Engineer: The target is a MurNAc-LAA domain-containing protein: MKVFVNPGHAPGGIPDPGAVNPVTGTKESDIAAKAGKLLMGYLEAAGINVKALQSDDLQEICDESNYWGADLFISLHCNAFDGSARGTETLFRSFSGQRLASFIQSQIIRSVDTIDRGCKERPGLYVLNGTLATAVLVELAFIDNMEDLALLEKDLDKMVRAIARGITDYWTA

The starting design is an 80-residue minibinder: MSEKEKKIKKKMKELYELLKKDPSVSEFIEKLEEIVEFYKDMTPEQKVALFNMIRILARWSIEGYKKYKELLKELEELNK

Predicted structure:
């Protein structure tokens, strides 16, 4: 099985940090990069072939995944709103994406004390639309909410282990 | 609080309320563009909040992604 991991936005946050916590300055791109590195490690330890790319060029991301022939595509992001919203959601486009999203989302909710926002269909999302793999985008938590930021800082490893477990359960289901 | 600060806070609140109502991407872009006109007068925290809302466009649709890239570039130039 080939899994392509896409930490959101740009490396080092330049030119694109993604969402930022307005009090602490914490960048989505940095959380996503750390999550991506952890996910690659867990999947590689499970004998899965992995590649990753973090880039602000979404077409490049899709092209790299498609050229490599990924079976699964996992994009990692953080959410933001007005500072008051919380929770984890997994976005999909296809029927197989919905199944993958359900395995991932359920494992996160079982493993981490986060709010379950469920799985949501987002067929227009660039990387879900442009990749040939079964694809999902995980919104880990709301980076601009102080309680969710604490989850991202303290429990990121647990969240990523849950994602890896969801992927392997999907594979063997 | 200055008249401009009060207006900026009101505009941001209107944006959040609009997003709750599941607007079209065009409606959301139009509201964002109104707010960008006040960018130079925003506090650092208000600028970050605006960037966070612009990020939503990147996930919304292909049209949203294109607009996101334009606004991100424009606002980074204004920060120089």
């Amino acid at each position: 099985m080939k899994v392509f991991v896409n930490p959101g936005h740009a490396p080092g946050g330049i030119p694109d940090p993604g969402a930022v916590n307005p009090v602490t300055g914490t960048k989505e791109s940095d959380i996503a990069a750390k999550a991506g590195k952890l996910l690659m490690g867990y999947l590689e330890a499970a004998g899965i072939n992995v590649k990753a790319l973090q880039s602000d060029d979404l077409q490049e991301i899709c092209d790299e995944s498609n050229y490599w022939g990924a079976d699964l595509f996992i994009s990692l992001h953080c959410n933001a709103f007005d500072g008051s919203a919380r929770g984890t959601e997994t976005l999909f486009r296809s029927f197989s994406g919905q199944r993958l999203a359900s395995f991932i989302q359920s494992q996160i909710i079982r493993s981490v004390d986060t709010i379950d926002r469920g799985c949501k269909e987002r067929p227009g999302l660039y990387v879900l639309n442009g990749t040939l793999a079964t694809a999902v985008l995980v919104e880990l938590a709301f980076i601009d909410n102080m309680e969710d930021l604490a989850l991202l800082e303290k429990d990121l490893d647990k969240m990523v282990r849950a994602i890896a477990r969801g992927i392997t359960d999907y594979w063997t289901a | 609080m200055s008249e401009k600060e009060k207006k900026i806070k009101k505009k941001m609140k209107e944006l959040y309320e609009l997003l709750k109502k599941d607007p079209s991407v065009s409606e959301f872009i139009e509201k964002l563009e109104e707010i960008v006109e006040f960018y130079k007068d925003m506090t650092p925290e208000q600028k970050v909040a605006l960037f966070n809302m612009i990020r939503i466009l990147a996930r919304w649709s292909i049209e949203g992604y294109k607009k996101y890239k334009e606004l991100l570039k424009e606002l980074e130039e204004l920060n120089k």

How does it sit?

Analyst: All structures and binding outcomes here come from computation, not measurement. The binder's helix 3 lies along the target's Gly18 to Pro22 loop and extends Arg59 toward target Glu28, His77 and Glu139. Helix 1 rests on target Phe81, while helix 4 meets target Asp16, Asp56 and Tyr126. Each mutant is compared with the reference, the best design so far.

Engineer: Take L18E, M53L and R55A together. Binder Leu18 has no steady contact, Met53 touches target Phe81, and Arg55 touches target Gly18. Tighter, looser or the same?

Analyst: Far looser, by prediction. No reliable pose emerges, and the blame cannot be divided among the three.

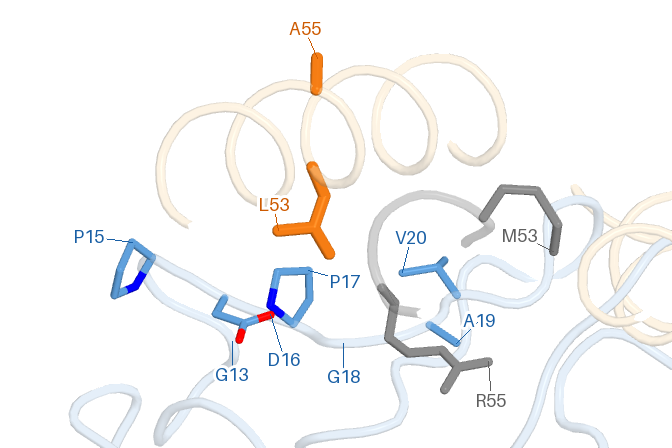
R55A and M53L overlaid on the reference pose near target Pro15 to Val20, with old side chains gray, new ones orange and target residues blue. These views use one predicted model apiece and draw its polar contacts as dashes; the text goes by what most predictions agree on, which may be fewer bonds.

Engineer: Binder Tyr68 hydrogen-bonds to target Asp16. Is Y68N deleterious?

Analyst: Yes, severely, in the prediction. The binder has no settled placement, perhaps because asparagine is too short to reach the aspartate.

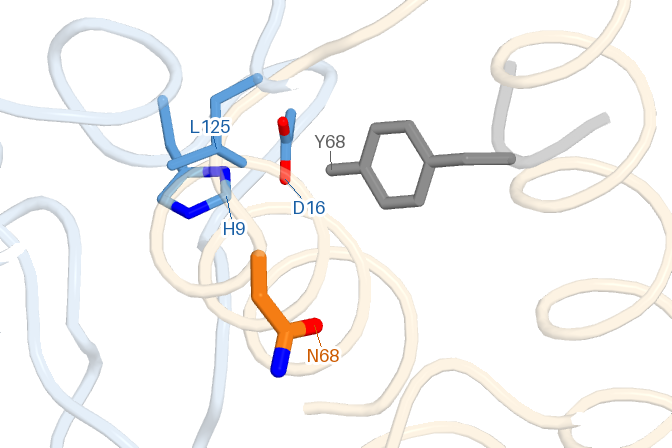
Y68N overlaid on the reference pose near target His9, Asp16 and Leu125.

Engineer: My colleague thinks M53F, replacing the methionine against target Phe81, binds more poorly. Is that true?

Analyst: The prediction agrees, by a wide margin, and gives no dependable pose. A rigid ring may not fit where flexible methionine does.

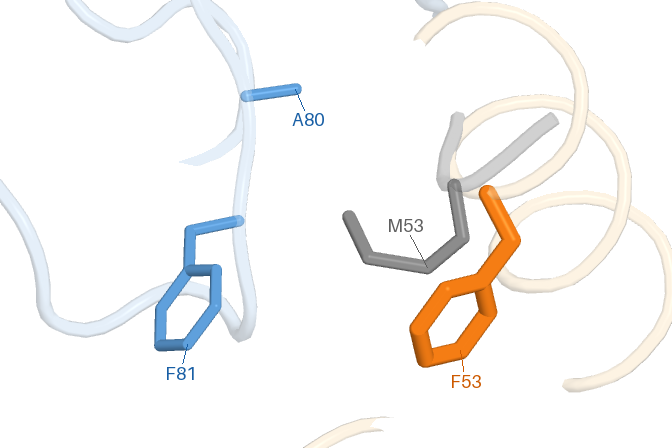
M53F beside target Ala80 and Phe81.

Engineer: Does M53K, at that same Phe81 contact, strengthen binding?

Analyst: No, predicted binding is much weaker, again with an uncertain pose. Lysine is flexible but charged, so the site probably needs both methionine's shape and its nonpolar character.

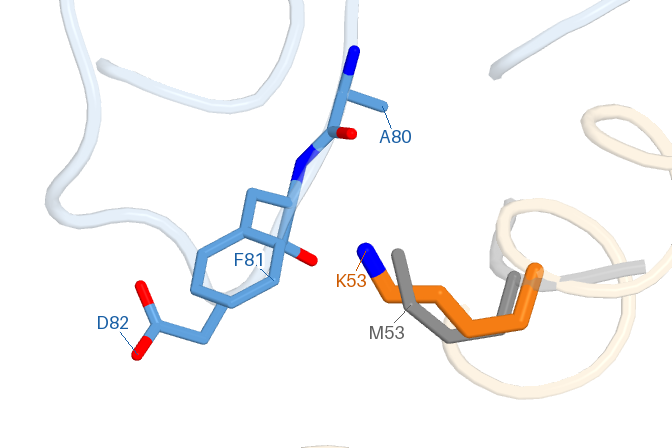
M53K beside target Ala80, Phe81 and Asp82.

Engineer: Next come R55A, I56V and I62M. Binder Arg55 touches target Gly18, Ile56 has no steady partner, and Ile62 grazes target Gly124 and Asn129. Your verdict?

Analyst: Tighter, as modelled, so this becomes the reference. Ala55 brushes target Gly18 and Ala19, Val56 brushes Ala80, and Met62 packs against Tyr126. Binder Arg59 also gains target Leu137. The added packing may help, though no single replacement can take credit.

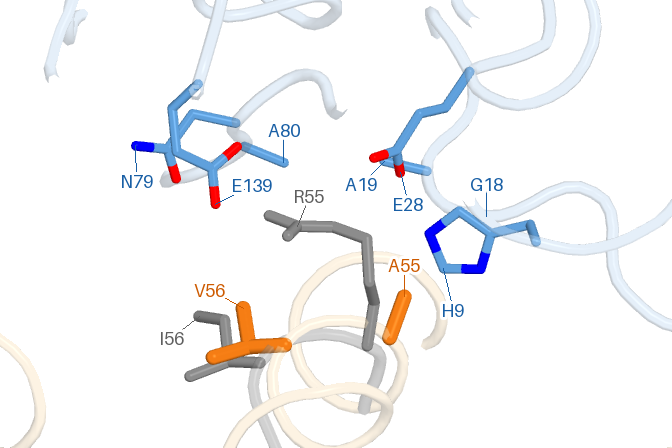
R55A and I56V near target Gly18, Ala19 and Ala80.

Engineer: Binder Val48 sits against target Val20 and Pro22. Does V48F harm binding?

Analyst: Yes, predicted binding falls sharply. Phenylalanine touches the same two residues, so contacts alone don't explain it; its bulk may be awkward there.

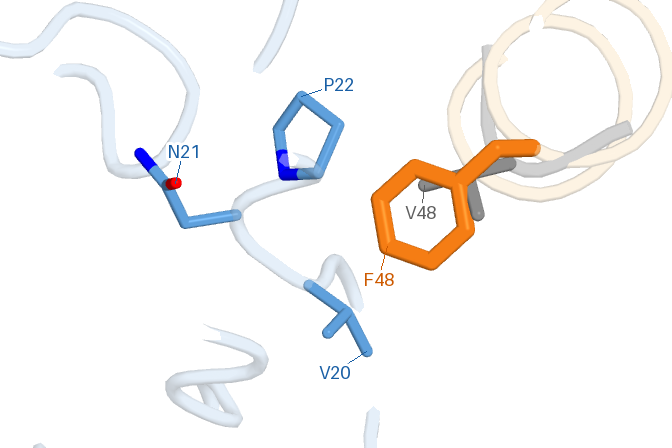
V48F beside target Val20, Asn21 and Pro22.

Engineer: Binder Tyr16 lies on target Phe81 and Asp82. Is my colleague right to expect poorer binding from Y16Q?

Analyst: Yes, much poorer in the model. Glutamine keeps only Phe81, and binder Arg59 loses target Leu137. The broad aromatic face probably matters.

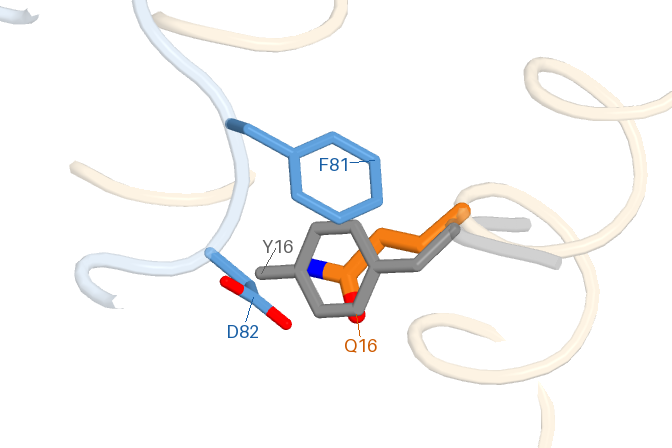
Y16Q beside target Phe81 and Asp82.

Engineer: Consider Y16H, A55F and R59E. Binder Tyr16 touches target Phe81 and Asp82, Ala55 skims Gly18 and Ala19, and Arg59 forms salt bridges with Glu28 and Glu139. Do they strengthen binding?

Analyst: No, computed binding is far weaker. His16 keeps both partners and Phe55 covers target Pro17 to Ala19. Glu59 retains a hydrogen bond to target His77 but faces both glutamates. Repulsion is a plausible cause, though not isolated.

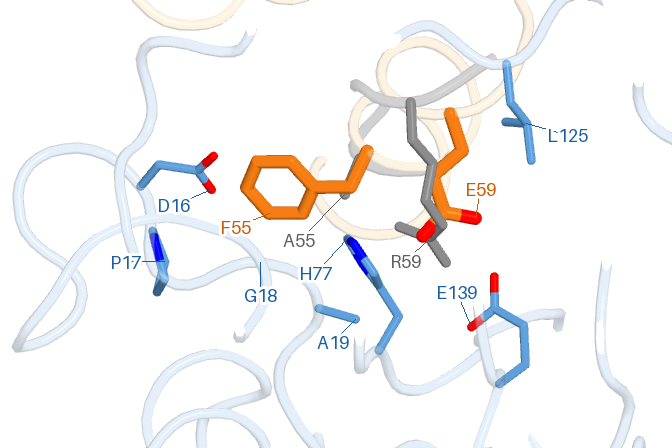
R59E and A55F near target Pro17 to Ala19, His77 and Glu139.

Engineer: Now F51E, R59D and Y68R. Binder Phe51 rests on target Pro17 and Gly18, Arg59 pairs with those glutamates, and Tyr68 bonds to Asp16. Which way does binding go?

Analyst: Much looser, as predicted. Arg68 forms a salt bridge with target Asp16, but Glu51 has no lasting contact and Asp59 approaches target Glu139. Binder Tyr65 also loses a hydrogen bond to target Leu58's backbone. Again, an acid at 59 is one suspect.

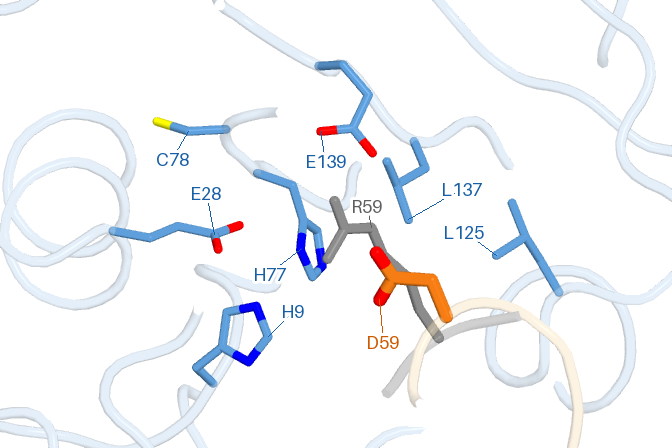
R59D near target Glu28, His77 and Glu139.

Engineer: Are L19F, W60Y and Y68I deleterious together? Binder Leu19 touches target Phe81, Trp60 grazes Gly124 and Leu125, and Tyr68 bonds to Asp16.

Analyst: Yes, modelled binding drops. Phe19 keeps its partner, Tyr60 packs more fully, and Val56 settles on target Ala80. However, Ile68 loses target Asp16 and binder Met53 leaves Phe81. Those losses may outweigh the gains.

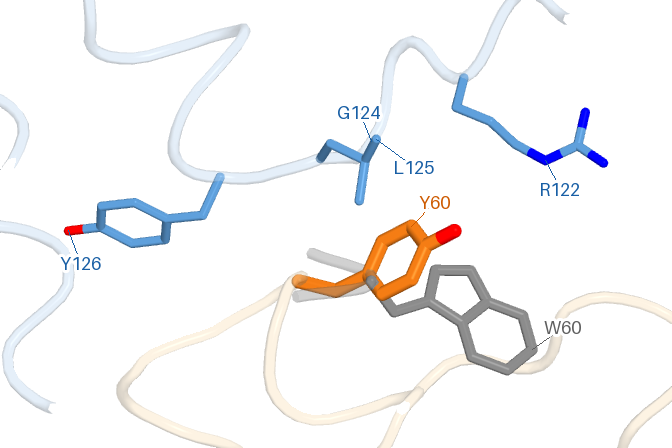
W60Y beside target Gly124, Leu125 and Tyr126.

Engineer: Binder Ser61, in a loop, only brushes target Gly124. My colleague expects S61A to bind less well. Does it?

Analyst: Yes, far less well by prediction, with no trustworthy pose. So light a contact hardly explains that. The hydroxyl might support the turn between helices 3 and 4.

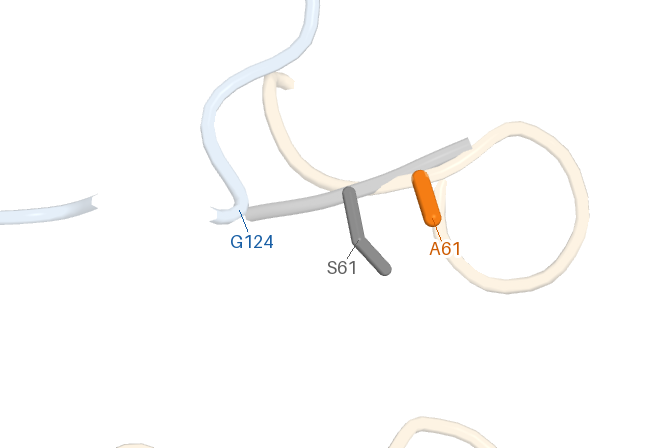
S61A beside target Gly124.

Engineer: Binder Ala55 lightly touches target Gly18 and Ala19. Does A55S strengthen binding?

Analyst: No, predicted binding stays about the same, and the reference keeps alanine. Serine rests on Gly18, suggesting either small side chain fits.

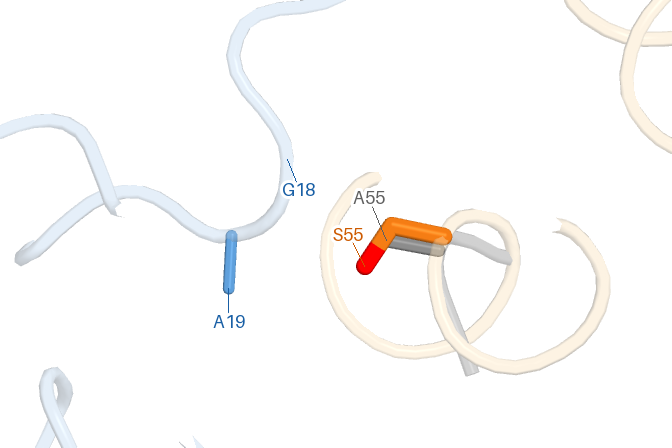
A55S beside target Gly18 and Ala19.

Engineer: Binder Phe28, in helix 2, has no steady target contact. What is the verdict on F28Y?

Analyst: Predicted to be tighter, and it joins the reference. Tyr28 makes no steady contact either, but binder Met53 gains target Ala80. Any effect is presumably indirect.

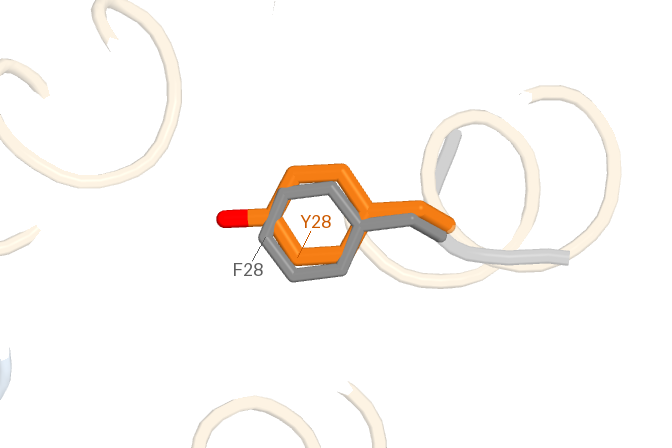
F28Y, with no target residue close enough to be drawn.

Engineer: Binder Tyr68 both bonds to and packs against target Asp16. Is Y68K damaging?

Analyst: Yes, heavily, in the model, which finds no convincing pose. Positive charge seems no substitute for tyrosine's ring and hydroxyl, and every mutant lacking that tyrosine fares worse.

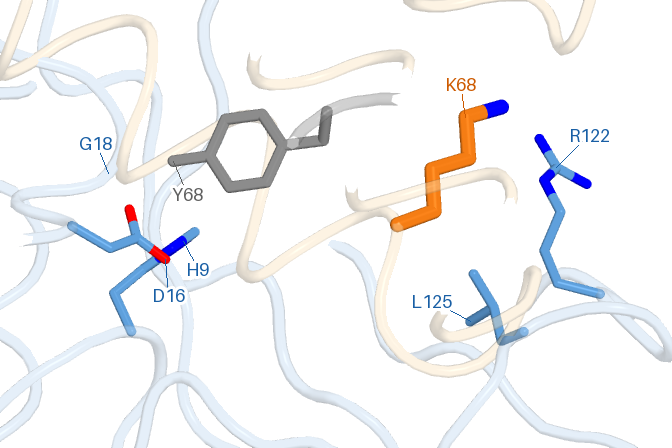
Y68K overlaid on the reference pose near target His9, Asp16 and Arg122.

Engineer: Binder Tyr65 hydrogen-bonds to target Asp56's backbone and touches Leu58 and Tyr126. Would my colleague be right that Y65K binds more poorly?

Analyst: No, it is predicted to bind more strongly and is kept. Lysine gives up Tyr126 but retains the other contacts and adds a salt bridge to Asp56, a likely source of the gain. Elsewhere, binder Tyr16 trades target Asp82 for Phe142 and a hydrogen bond to Arg117. Binder Asp22 reaches target Arg122, while Leu19 and Lys20 leave Phe81.

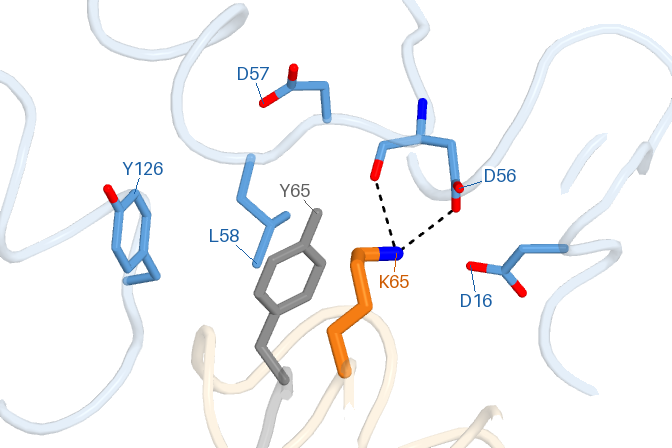
Y65K near target Asp56, Leu58 and Tyr126.

Engineer: Which design is best overall?

Analyst: That one, carrying F28Y, R55A, I56V, I62M and Y65K. It has a confidently modelled interface and is predicted to bind far better than the start.

Its sequence is: MSEKEKKIKKKMKELYELLKKDPSVSEYIEKLEEIVEFYKDMTPEQKVALFNMIAVLARWSMEGKKKYKELLKELEELNK

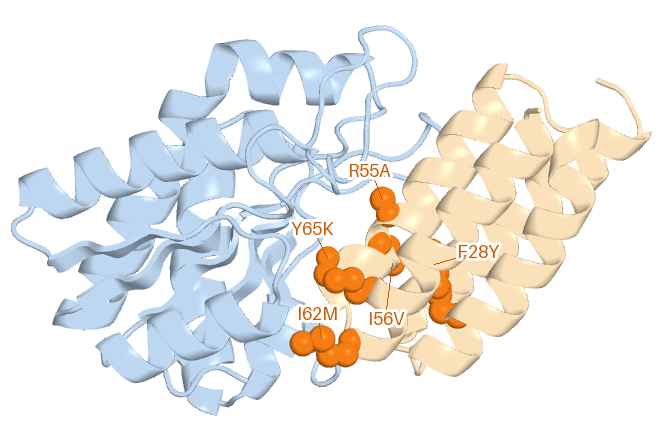
The final complex, with the target pale blue, the binder pale orange and side chains that differ from the start as orange spheres.

Engineer: What does this target want from a binder?

Analyst: The predictions favor matching its acidic sites individually: binder Arg59 at target Glu139, Lys65 at Asp56, and Tyr68 at Asp16. They favor binder Tyr16 and Met53 against target Phe81, compact Val48 against Pro22, and alanine or serine at 55 against Gly18. Keep binder Ser61 and Tyr28, whose roles are less clear. Binder Met62 on target Tyr126 also belongs to the best design, though its benefit is not isolated.

They disfavor phenylalanine at binder positions 48 or 53, lysine at 53, glutamine at 16, alanine at 61, and giving up tyrosine at 68. Acids at 59 also look unwise, although they appear only alongside other replacements.